Client: The target is a PqqD family protein from Alphaproteobacteria: MTAPSFAPDTRLTQTVGVVAAEMDGETVMMDIDKGVYFAITGTGSQIWAAMDSPATLEEIVAELRREFDTSDVEDLERTVAEFVDKLLSNGLVTAAN

The starting nanobody, numbered sequentially, is: QVQLVESGGGLVQAGGSLRLSCAASGFIFLNVDMYWYRQAPGKEREWVAAISGPDNKKEYADSVKGRFTISRDNAKNTVYLQMNSLKPEDTAVYYCYVHILRDYWGQGTQVTVSA

The two are predicted to dock like this:
């Protein structure tokens, strides 16, 4: 896995203008400008929800460790960073200053 | 609307290989668990393989472990099933499956393994 496309101190937040619906660990989102739908389930929905307010990777990981049993996940930070990178590349989250 | 389309099936001799594809349209699936099932004539549909969303953890039915490999290309919104060392008992219609608020099944692709 290559390094994520963002610096460790980057604050990440859900992109303004993405419409989302969340239910029972599933998230469906629409990018109105592109006319594309996205679906996220499981831990990904929780990672997405953690960026409702601007957060760094460290803060996102800390929230997941508090809320869920992550003891059997090798390298949780890398797993989260890879997923956040996918969200960034699809325009679903943005860097907040 | 969500559509799952399987391809790559066909007729192959025992010991041979096939690679199945399942292309998804209508949604881009990020961090979604995806599954392969199969149904042989006269039998119930059975689970074959799964790939989990965030970590791409792969799980297999005992009958296919070591012979089949599930993988995913998120950029193409496609999941694959590489089937090696095929046996006549692998003959079945293979289905792609995902659950997002409801169940979505592909129409299936026929795999036939001759002795």

Consultant: Every structure and effect on binding here is computed rather than measured.

Client: Binder I100, in CDR3, rests on target A39. Rate I100P's predicted effect: helps, hurts, or neutral?

Consultant: Hurts. No reliable binding pose emerges. Proline restricts the backbone and removes its NH, which may distort the loop.

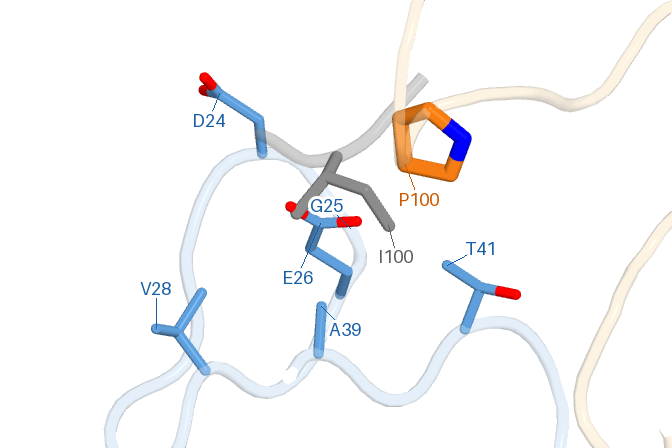
I100P near target E26, V28 and A39, with the old side chain gray, the new one orange and target residues blue. These views use one predicted model apiece and draw its polar contacts as dashes; the description keeps to bonds found in a majority of the models.

Client: In CDR1, F27 contacts target V28, Y37 and A39; in CDR2, D55 has no stable contact. Would an F27Y/D55F variant be expected to beat the running best?

Consultant: Most likely, yes, and it becomes the running best. Y27 keeps the same partners, while F55 reaches target T43, V73, L76 and T79. Covering that largely nonpolar patch plausibly helps, though neither change is isolated.

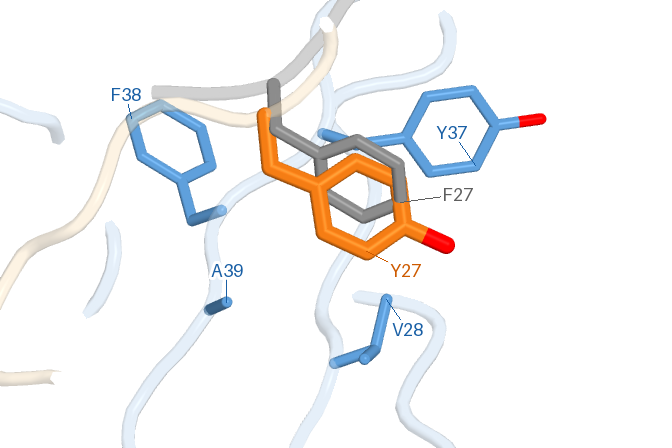
F27Y beside target V28, Y37 and A39.

Client: D33, in CDR1, hydrogen-bonds through its backbone to target T41, and I100 touches target A39. Does D33Q with I100Y help or hurt predicted binding?

Consultant: Hurts. Y100 lies against target E26, V28 and A39 and hydrogen-bonds to the target backbone, but Q33 loses contact. Binder N31's backbone bond with target T41 and binder H99's bond to target E26 also disappear, and these losses may outweigh the gains.

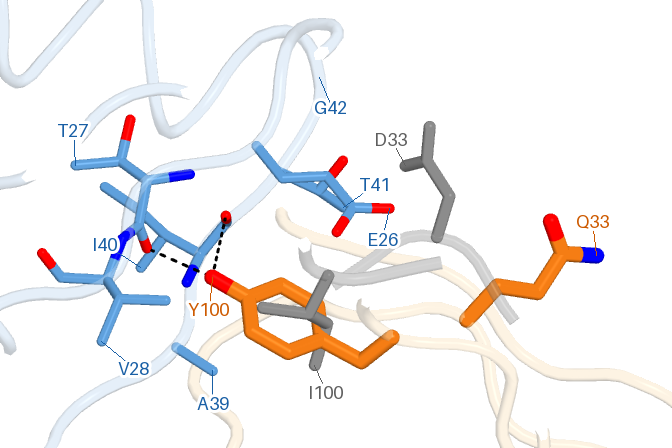
D33Q and I100Y near target E26, V28, A39 and T41.

Client: F29, in CDR1, only grazes target A39. Weaker or stronger in the model: the binder with F29V?

Consultant: Much weaker, without a dependable pose. So light a contact doesn't explain this; perhaps the ring supports the loop's shape.

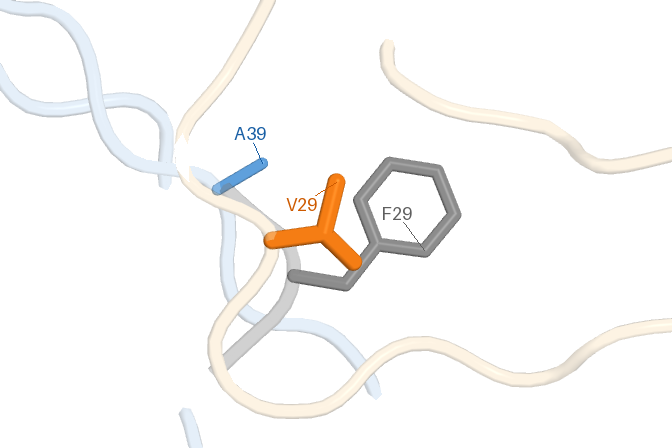
F29V near target A39.

Client: At that same position, rate F29N's predicted effect.

Consultant: It hurts, and placement is again uncertain. Neither a smaller nonpolar residue nor a polar one seems to replace the ring.

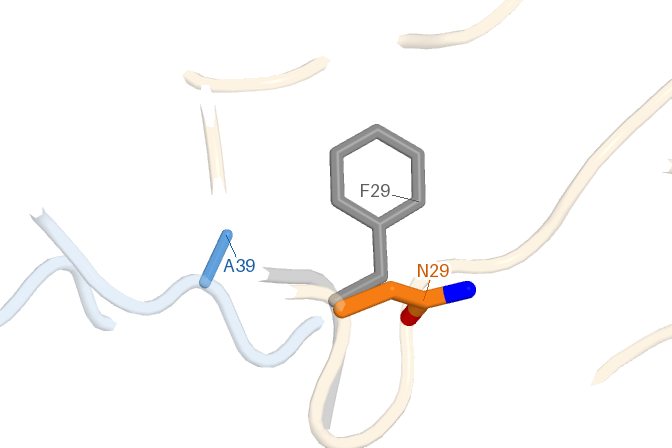
F29N near target A39.

Client: Neighboring L30 contacts target F38, I40 and K86 and pairs backbones with target A39, which F29 brushes. Would F29W with L30I be expected to beat the running best?

Consultant: Probably not; it would fall short, with no trustworthy pose. Tryptophan's bulk or isoleucine's branching near the backbone could disturb that pairing.

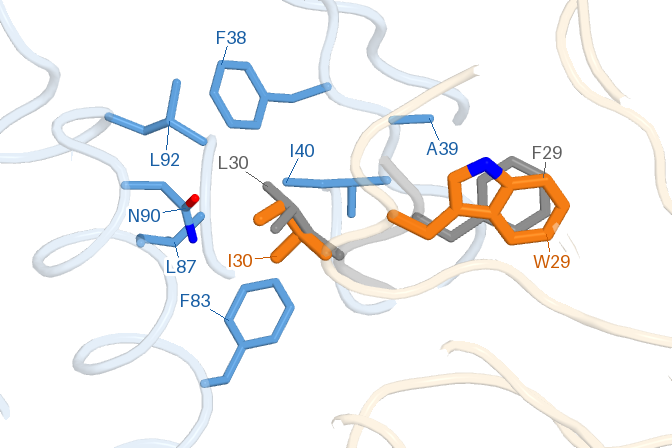
F29W and L30I near target F38, A39, I40 and F83.

Client: Y27 sits against target V28, Y37 and A39, and F29 skims the last of these. Does Y27H with F29S help or hurt predicted binding?

Consultant: Hurts badly, and the model cannot settle on a pose. Both changes shrink aromatic side chains, possibly costing packing and loop support.

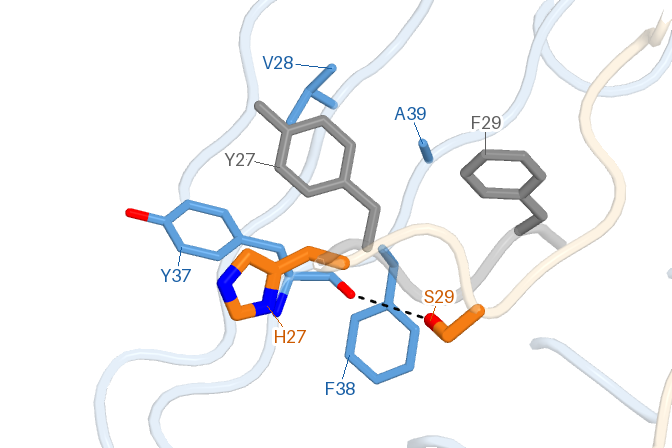
Y27H and F29S near target V28, Y37 and A39.

Client: Y27F alters that same contact, and F55G replaces the ring touching target T43, V73, L76 and T79. Is the pair predicted to be weaker or stronger?

Consultant: Weaker, with no clear pose. F27 makes the same contacts in the starting design, so I suspect glycine, which leaves the patch uncovered.

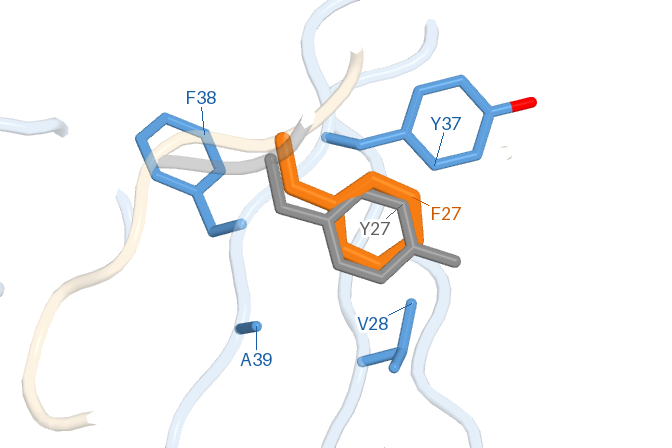
Y27F beside target V28, Y37 and A39.

Client: G26, in CDR1, has no lasting contact, while F55 covers the patch around target L76. Rate G26A with F55Y in the prediction.

Consultant: It hurts greatly, leaving the pose unresolved. The hydroxyl may suit that greasy surface poorly, or the loop may need glycine's flexibility.

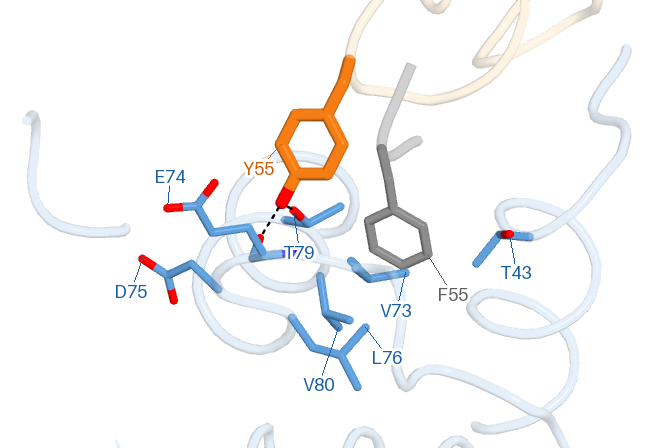
F55Y near target T43, V73, L76 and T79.

Client: V32, in CDR1, contacts target A39 and T41; P54, in CDR2, contacts target T43 and I47. Would V32N with P54L be expected to beat the running best?

Consultant: Probably not; it would fall far short and lacks a convincing pose. Asparagine makes a packing position polar, and leucine may be too long.

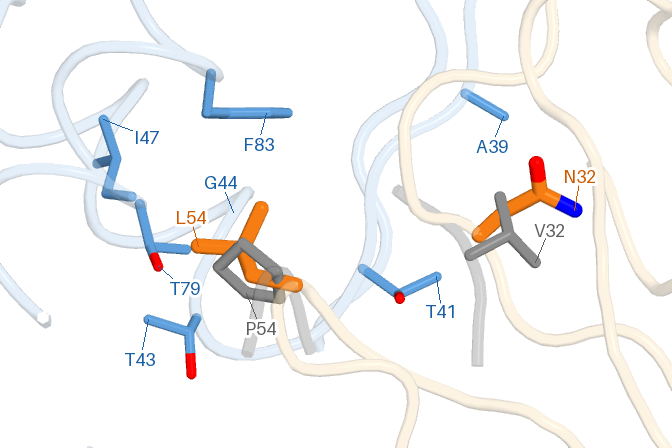
V32N and P54L near target A39, T41, T43 and I47.

Client: F29 lightly touches target A39, and V32 meets both A39 and T41. Does F29W with V32T help or hurt predicted binding?

Consultant: Hurts severely, with no reliable placement. Threonine keeps valine's shape but adds polarity; however, tryptophan could equally be responsible.

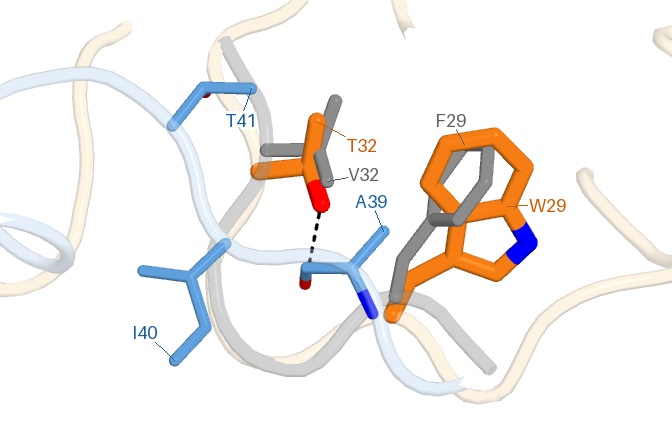
F29W and V32T near target A39, I40 and T41.

Client: V32I enlarges that valine, and L101Y replaces a CDR3 leucine that contacts target M23 and V28 and bonds through its backbone to target E26. Weaker or stronger in the model?

Consultant: Far weaker, and no pose is dependable. Either larger side chain might crowd the interface.

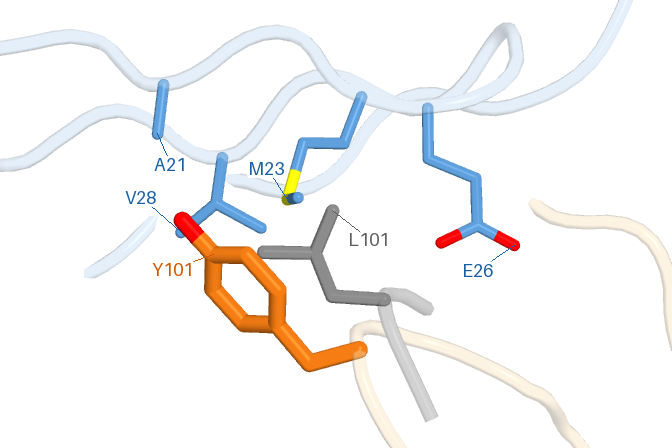
L101Y near target M23, E26 and V28.

Client: F55 lies on target T43, V73, L76 and T79. Rate F55L's predicted effect.

Consultant: Neutral, so F55 stays. Leucine retains only target V73 and L76, suggesting that nonpolar contact there matters more than aromaticity.

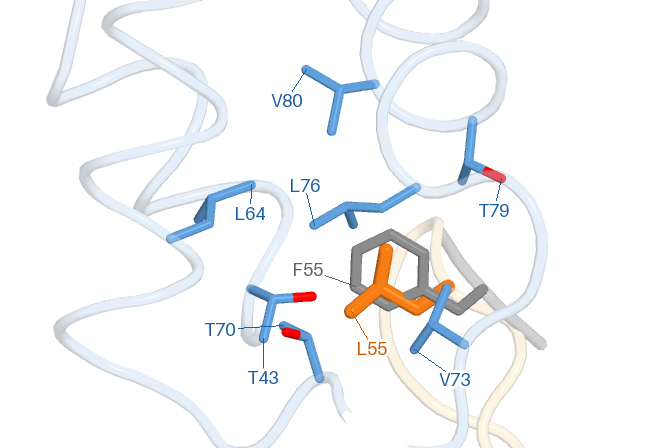
F55L near target T43, V73, L76 and T79.

Client: In CDR2, S52 makes no consistent contact, and P54 touches target T43 and I47. Would S52K with P54V be expected to beat the running best?

Consultant: Most likely, yes, and both changes carry forward. V54 keeps those partners, reaches target F83 and forms a backbone hydrogen bond to target T43, perhaps using the NH that proline lacks. Binder N31 trades its bonds with target T41 for one to K86. K52 makes no steady contact, but its contribution can't be separated.

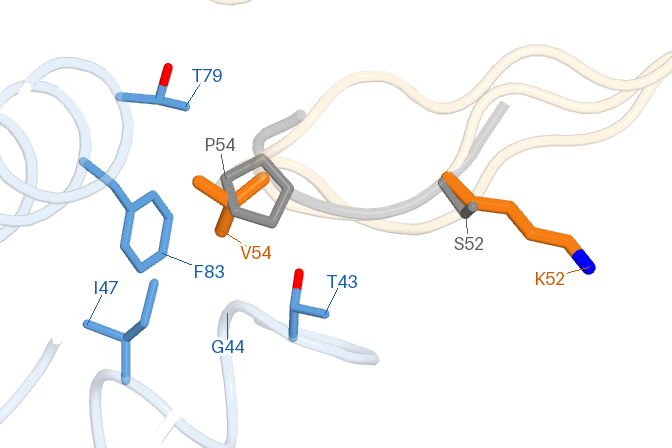
S52K and P54V, with target T43, I47 and F83.

Client: I28, in CDR1, contacts target V36 and F38 and pairs backbones with Y37 and A39. V32 now touches target A39, I40 and T41. Does I28L with V32Y help or hurt predicted binding?

Consultant: Hurts greatly, with no credible pose. Leucine favors strand geometry less than isoleucine does, and tyrosine may not fit valine's space.

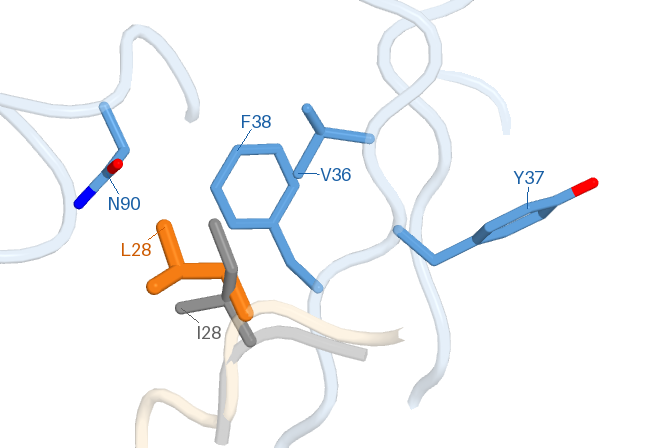
I28L near target V36, Y37 and F38.

Client: M34, in CDR1, has no stable target contact. Weaker or stronger in the model: the binder with M34R?

Consultant: Stronger, making it the running best. R34 has no stable contact either, so the effect is presumably indirect. Binder L30 gains packing and a backbone bond with target K86, and binder N31 swaps its K86 bond for backbone pairing with target T41. Binder V32 and F55 lose target I40 and T43, respectively.

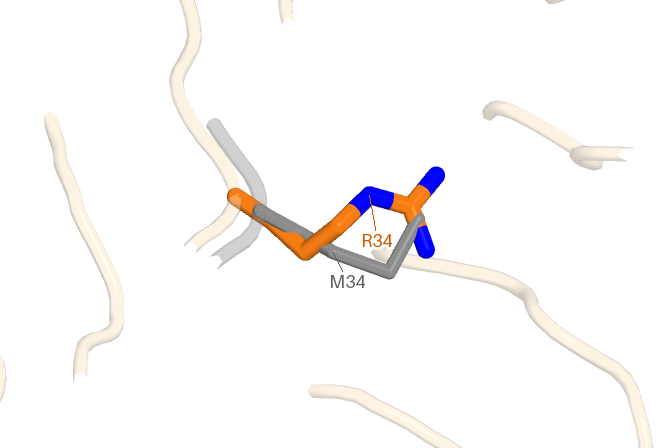
M34R, with no target residue close enough to be drawn.

Client: Which design is best overall?

Consultant: The one carrying F27Y, M34R, S52K, P54V and D55F. Its predicted binding is far better than the start's, with moderate confidence in the interface. Its sequence is: QVQLVESGGGLVQAGGSLRLSCAASGYIFLNVDRYWYRQAPGKEREWVAAIKGVFNKKEYADSVKGRFTISRDNAKNTVYLQMNSLKPEDTAVYYCYVHILRDYWGQGTQVTVSA

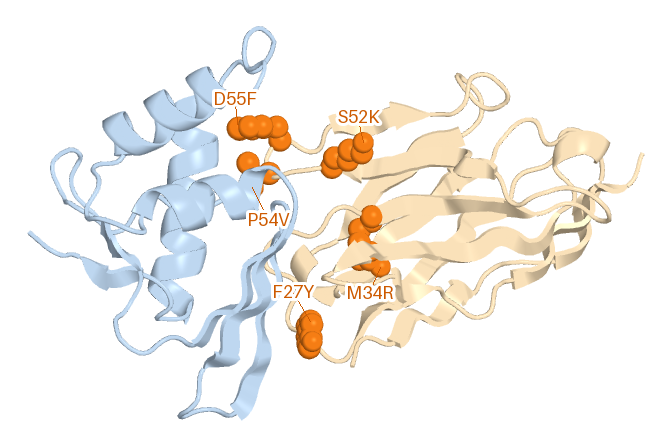
The final complex, with the target pale blue, the binder pale orange and side chains differing from the start as orange spheres.

Client: What does this target want from a binder?

Consultant: The predictions favor a CDR1 that pairs backbones with the target strand from Y37 to T41, through binder I28, L30 and N31. They favor an aromatic at binder 27 and nonpolar side chains at 28, 30 and 32, covering target V28 and the stretch from V36 to T41. Binder F29 and R34 are preferred despite little direct contact.

In CDR2, they favor valine at 54 against target I47 and F83, and phenylalanine or leucine at 55 against target V73 and L76. In CDR3, binder H99 and L101 hydrogen-bond to target E26, while I100 and L101 cover target A39 and V28.

They argue against replacing binder F29 or putting proline at 100. Polar or larger residues at 32, and glycine or tyrosine at 55, also look unfavorable, though that evidence comes only from paired changes.